Target, a eukaryotic 14-3-3 domain-containing protein: MKGDYYRYIAEFSTGEKRNKAADNADQAYKDATNIAQSELQVTHPIRLGLALNYSVFYYEVLNQPEEACKMARKAFEDAIAELDNVSEDSYKDSTLIMQLLRDNLTLWTSDQDGGDGAA

Starting nanobody, numbered sequentially along its chain: ELQLVESGGGLVQAGGSLTVSCAASGDTPSIFSEGWSRQAPGKERELVAEIILGEVIRYADTVKGRFTISRDNAKNTLYLQMNSLKPEDTAMYYCAAKAPGEDGAPEIHWGQGTQVTVSG

Modelled complex:
């Protein structure tokens, strides 16, 4: 995925080169997301994997944890709503990526725990 | 292998309450979801309630607001609390767990079922 290439460059670069690579990665992820949303079901492993990688990019590279969580949560919840329509050939891959999305959400929201104080 | 054993079924009056439970034992694969389905005479088995990845709960429309699914992780036991029971809830209630099989396709592990009969 082109977005992953530019994400890699941004993580190992500094200054102007890092900022340019991050902008390129963000644009590539946006383009890929538009294609995936128009052509793939919400449960498709490629669509789910794209949402996972893009959300990690938001969290780790753009330092936008709220947007990362929103993206991961939407992909997870959309997939849950169509869970009965997951193809047999994709089931293992789709459910694995859904678990990774949920794991990231759990990790990212417990790092920010301290808001409501509910038990 | 994973074994699921239901209990707590019985005869209950309309408007009453009942809790069924499902104890899991044996080799536990990576469970994606677990829940309850029911099958009334002459009907197809239908999903009643499900917990996905231990967190997301969904209910059939016909039981929303009346039934509650929950899990006791320490006892490895799944519960279905059924309130405001109706004669239409009469069915064999089955516990189920879903996980990918060795070939990656969905695999469903069923219990033997527990009968719930609602009279009046």

Nothing here has been measured in a laboratory: all structures and effects on binding are a model's predictions.

## Variant 1

What does R58K/P106K do to the starting nanobody?

Prediction: The pair is predicted to be helpful. In CDR2, R58 forms a salt bridge with target D84, whereas K58 hydrogen-bonds to the backbone of target I80. In CDR3, P106 rests against target E88 and Y91; K106 keeps the Y91 contact and adds a backbone hydrogen bond to E88. Proline lacks a backbone NH, so replacing it may favor that bond, though neither change is tested alone. Both carry forward.

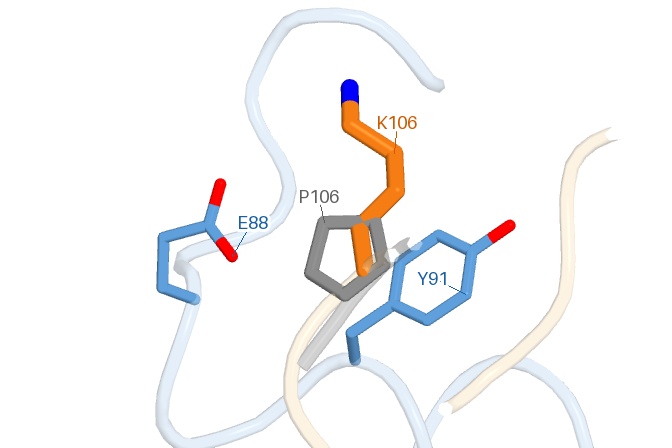
P106K beside target E88 and Y91, with the old side chain gray, the new one orange and target residues blue. The close-ups each come from a single predicted structure, whose polar contacts are dashed; a bond that most other predictions lack is treated as absent in the text.

## Variant 2

How does K58F/A105K compare with the best design so far?

Prediction: It is much less likely to bind, by the model. F58 loses the hydrogen bond to target I80 and finds no stable partner. In CDR3, K105 leans on target E88, which A105 only grazes, but neighboring K106 loses its backbone bond to that residue. The lost bonds may outweigh the added contact, and neither change is kept.

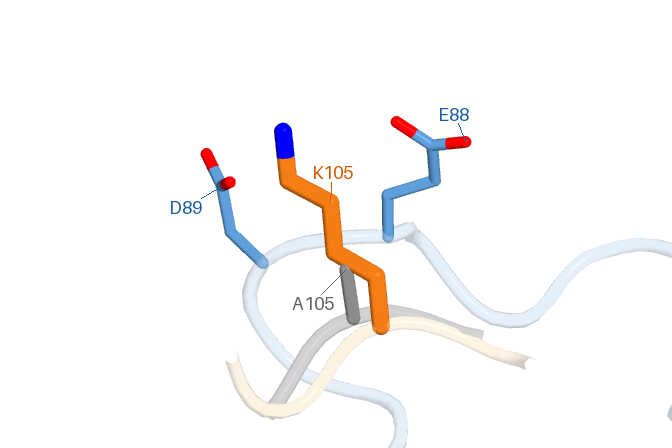
A105K with target E88 and D89.

## Variant 3

What follows from V56A/P100L?

Prediction: This variant is predicted to bind far more weakly and is set aside. Beforehand, V56 in CDR2 touches target F76, and P100 in CDR3 lies against target Y91 and K92. The model cannot place the variant reliably, so its contacts are unknown. Alanine offers less nonpolar surface, and leucine lacks proline's hold on loop shape; either could matter.

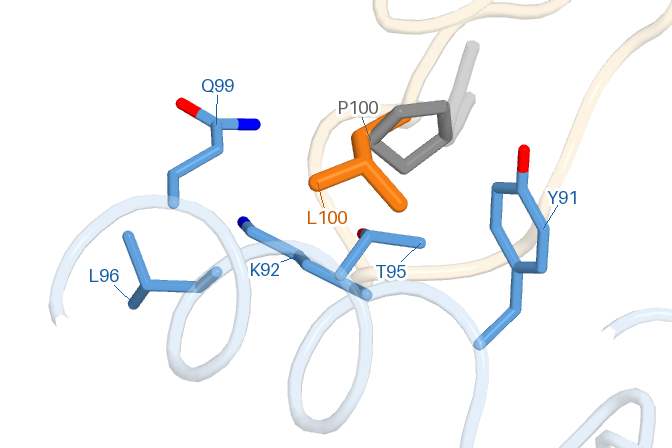
P100L laid onto the earlier design's pose, near target Y91, K92 and T95.

## Variant 4

How does the nanobody fare with F32N/K58W?

Prediction: The pair is predicted to be very damaging and is dropped. F32 in CDR1 sits against target L83, T95 and M98, while K58 bonds to the backbone of target I80. No trustworthy complex emerges afterward. Polar asparagine probably suits that largely nonpolar patch poorly, but bulky tryptophan could also be responsible.

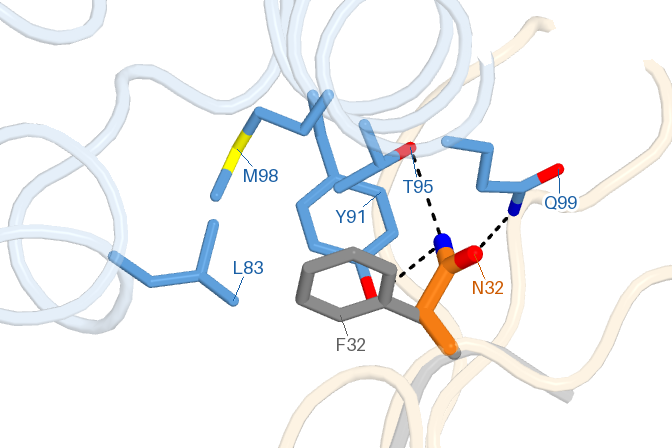
F32N among target L83, Y91, T95 and M98.

## Variant 5

What is the effect of F32H/A105M?

Prediction: By the model, binding becomes much less likely, so neither change stays. Histidine puts a more polar ring where F32 meets target L83, T95 and M98, and methionine lengthens a side chain that only skims target E88 and Y91. With the variant's placement uncertain, lost hydrophobic contact and crowding are only possible explanations.

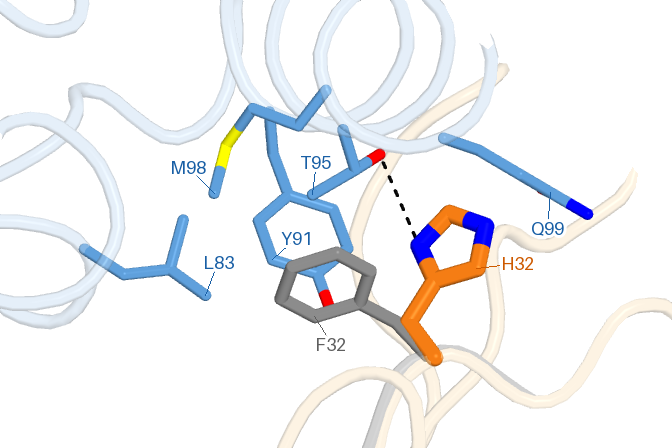
F32H with target L83, Y91, T95 and M98.

## Variant 6

What happens when CDR3 receives K98F/P100L?

Prediction: Far weaker binding is predicted, and the pair is discarded. Binder K98 has only a glancing contact with target Y91, whereas P100 nestles against target Y91 and K92. The new contacts cannot be assigned. Both variants containing P100L fare badly, which suggests that the proline matters, although each carries a second change.

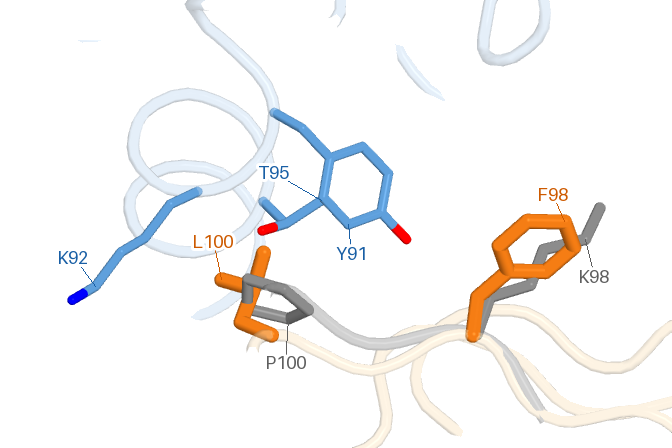
K98F/P100L laid onto the earlier design's pose, beside target Y91, K92 and T95.

## Variant 7

Where does A105H/K106R stand against the best design so far?

Prediction: It is predicted to bind more tightly. Where A105 merely brushes the surface, H105 rests on target E88 and hydrogen-bonds to target D89. R106 retains the lysine's backbone bond to target E88 and its contact with target Y91. A hydrogen-bonding ring and a positive side chain plausibly suit this acidic stretch, and the two carry forward together.

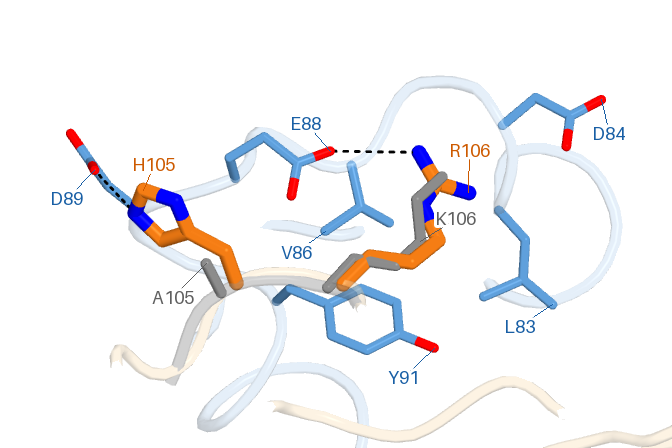
A105H/K106R with target D84, E88, D89 and Y91.

## Variant 8

How does L53Y/E55H in CDR2 affect the design?

Prediction: These changes are predicted to be very harmful and are not retained. L53 contacts target F76, Q99 and R102, and E55 forms a salt bridge with that same arginine. The variant has no dependable placement. Histidine removes the negative charge, and tyrosine may push a hydroxyl into a partly nonpolar site, but their effects cannot be separated.

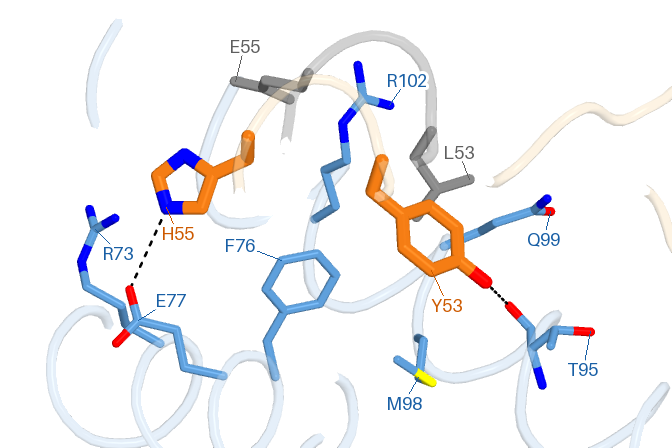
L53Y/E55H near target R73, F76, Q99 and R102.

## Variant 9

What does the model make of F32L/H105Y?

Prediction: It rates the variant much less likely to bind, and the pair is dropped. The changes replace the ring lying against target L83, T95 and M98 and the histidine bonded to target D89. No clear arrangement results. Leucine is still hydrophobic, so its shape or the larger tyrosine may be the obstacle.

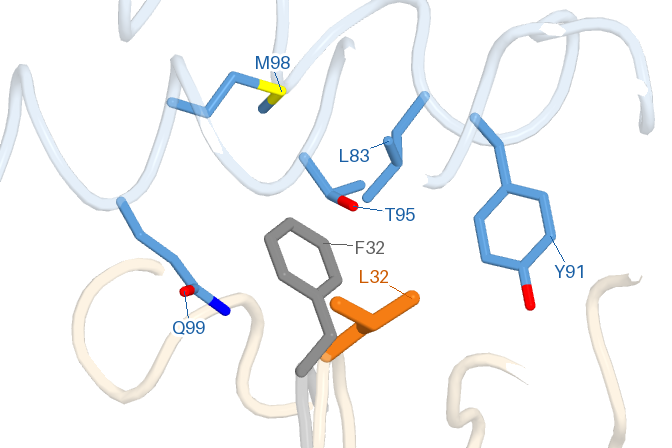
F32L beside target L83, Y91, T95 and M98.

## Variant 10

What comes of F32V/H105G at the same two positions?

Prediction: The pair is predicted to be tolerated, with little difference either way. V32 touches target Y91 and T95 in place of L83, T95 and M98, and G105 gives up the bond to target D89. Elsewhere, binder V56 shifts from target F76 to I80, binder I52 leaves target L83, and binder K58 loses its hydrogen bond. The contacts do not explain why these losses cost so little. Variant 7 remains the best design so far.

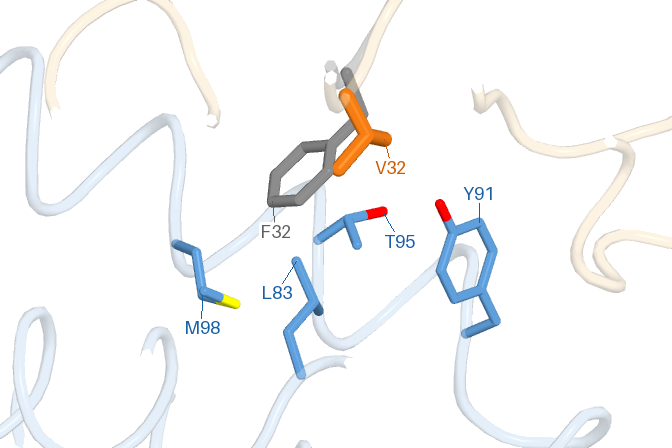
F32V with target L83, Y91, T95 and M98.

## Variant 11

How does F32G/V56L turn out?

Prediction: It is predicted to be severely damaging and is left behind. Glycine removes the side chain that meets target L83, T95 and M98, while leucine enlarges the one touching target F76. The model settles on no reliable complex. An empty space, a looser CDR1 or crowding in CDR2 could each contribute.

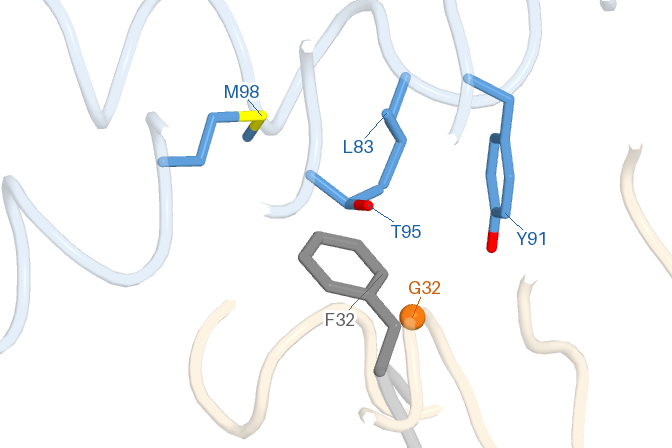
F32G near target L83, Y91, T95 and M98.

## Variant 12

What does F32N/L53D mean for binding?

Prediction: The nanobody is predicted to bind much more weakly, so neither change is adopted. F32 and L53 together cover a surface that includes target F76, L83 and M98. Their replacements cannot be located with confidence, but burying an amide and a carboxylate there would probably be costly, since both must shed water.

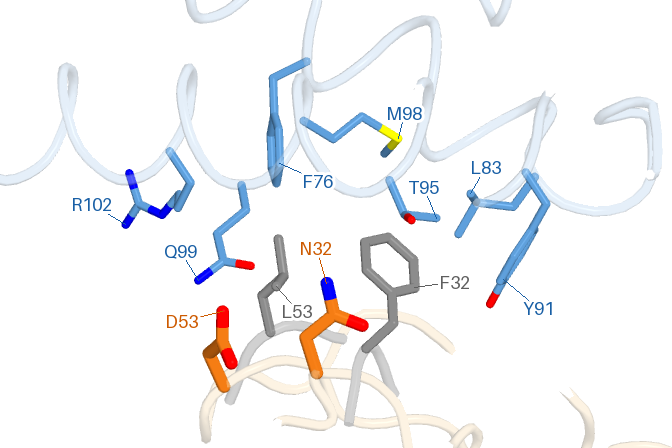
F32N/L53D laid onto the earlier design's pose, with target F76, L83, M98 and R102.

## Variant 13

How does the design respond to L53D/R106V?

Prediction: The pair is predicted to be strongly harmful and is rejected. The nanobody adopts a different pose. D53 trades leucine's packing against target F76, Q99 and R102 for salt bridges with target R73 and R102, close to the like charge of target E77. V106 meets target M98 and Q99 instead of E88 and Y91. The new salt bridges apparently cannot make up for the lost arrangement.

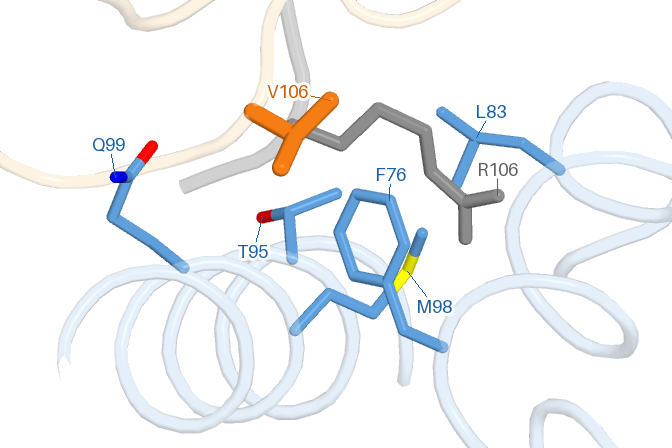
R106V with the old binder laid onto the new pose, near target F76, M98 and Q99.

## Variant 14

What results from F32W/G104Y?

Prediction: Binding is far less likely, by the model, and the changes are not kept. F32 fits against target L83, T95 and M98, and G104 in CDR3 makes a backbone-to-backbone hydrogen bond with target K92. The variant's position is unresolved. Tryptophan may be too large, or tyrosine may prevent a backbone shape that glycine allows.

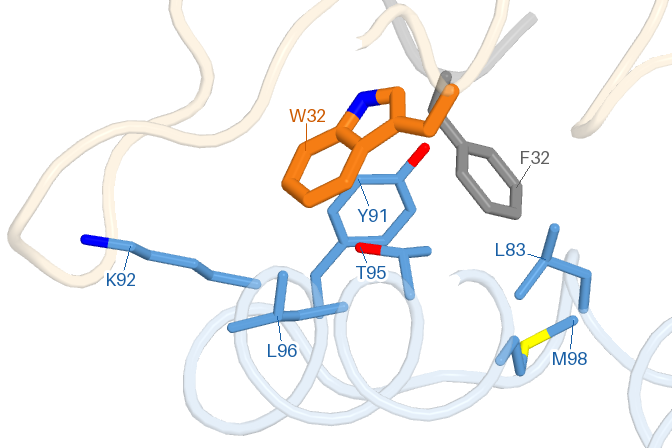
F32W among target L83, Y91, T95 and M98.

## Variant 15

How does V56L/R106H compare with the best design so far?

Prediction: Much weaker binding is predicted, and variant 7 stays in place. V56 touches target F76, while R106 lies along target Y91 and has a backbone bond to target E88. No reliable contacts are available afterward. Histidine is shorter than arginine and mostly uncharged, which may suit this acidic region less, but V56L also appears in unfavorable variant 11.

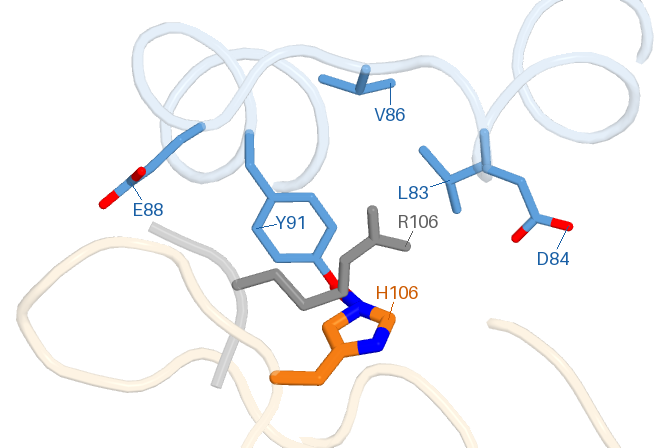
R106H beside target D84, E88 and Y91.

## Variant 16

What happens with E55R/G104A?

Prediction: This combination is predicted to be highly damaging and is dropped. E55 pairs with target R102, and G104 bonds to the backbone of target K92. The model finds no convincing fit for the variant. Arginine would face a like charge, and even alanine's methyl group might strain the loop; either is a plausible cause.

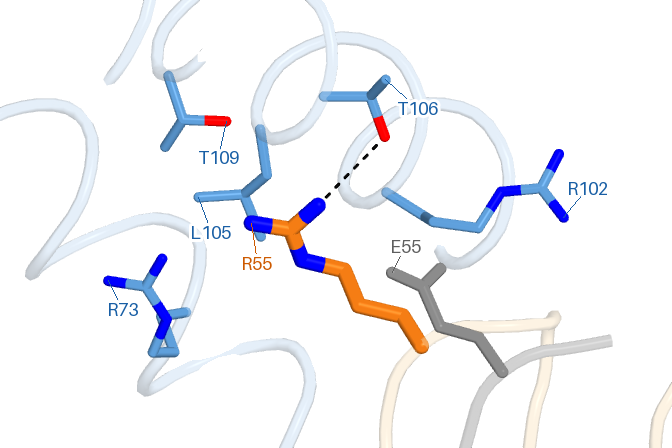
E55R near target R73 and R102.

## Variant 17

What is the effect of F32V/L53F?

Prediction: The pair is predicted to be advantageous, and both changes are kept. V32 contacts target Y91 and T95, leaving L83 and M98. F53 retains leucine's contacts with target F76 and Q99, loses R102, and reaches I80, T95 and M98. Binder I52 loses target L83, and binder H105 loses its bond to target D89. The larger ring may occupy room that the smaller valine frees, though neither change is isolated.

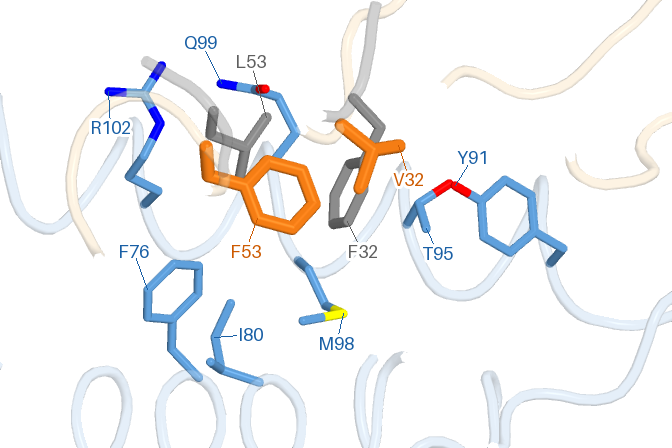
F32V/L53F with target F76, I80, Y91, T95, M98 and Q99.

## What this target wants

Variant 17 is the best design overall and is predicted to bind far more tightly than the start, from which it differs by F32V/L53F/R58K/A105H/P106R.

Final sequence: ELQLVESGGGLVQAGGSLTVSCAASGDTPSIVSEGWSRQAPGKERELVAEIIFGEVIKYADTVKGRFTISRDNAKNTLYLQMNSLKPEDTAMYYCAAKAPGEDGHREIHWGQGTQVTVSG

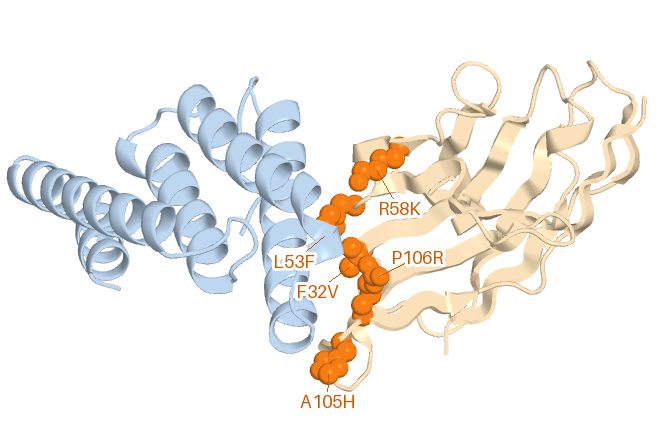
The whole final complex, with the target pale blue, the binder pale orange and side chains that differ from the start as orange spheres.

The predictions favor a hydrophobic center against the target's helices. Binder F53 spans target F76, I80, T95, M98 and Q99, with I52 and V56 against target I80 and a compact V32 against target Y91 and T95. Around that center they favor complementary charges: binder E55 forms a salt bridge with target R73 and lies against target R102, while binder R106 pairs with target D84, touches target Y91 and keeps its backbone bond to target E88. The rest of the favored CDR3 has P100 against target Y91 and K92, G104 bonded to the backbone of target K92, and H105 against target E88.

Because every change comes paired with another, the cautions about single binder positions are inferences. The predictions disfavor variants with polar residues, glycine or tryptophan at 32, aspartate or tyrosine at 53, or aromatic rings at 58. They also disfavor those that give up the acid at 55, the valine at 56, the proline at 100, the glycine at 104 or a long, positive side chain at 106.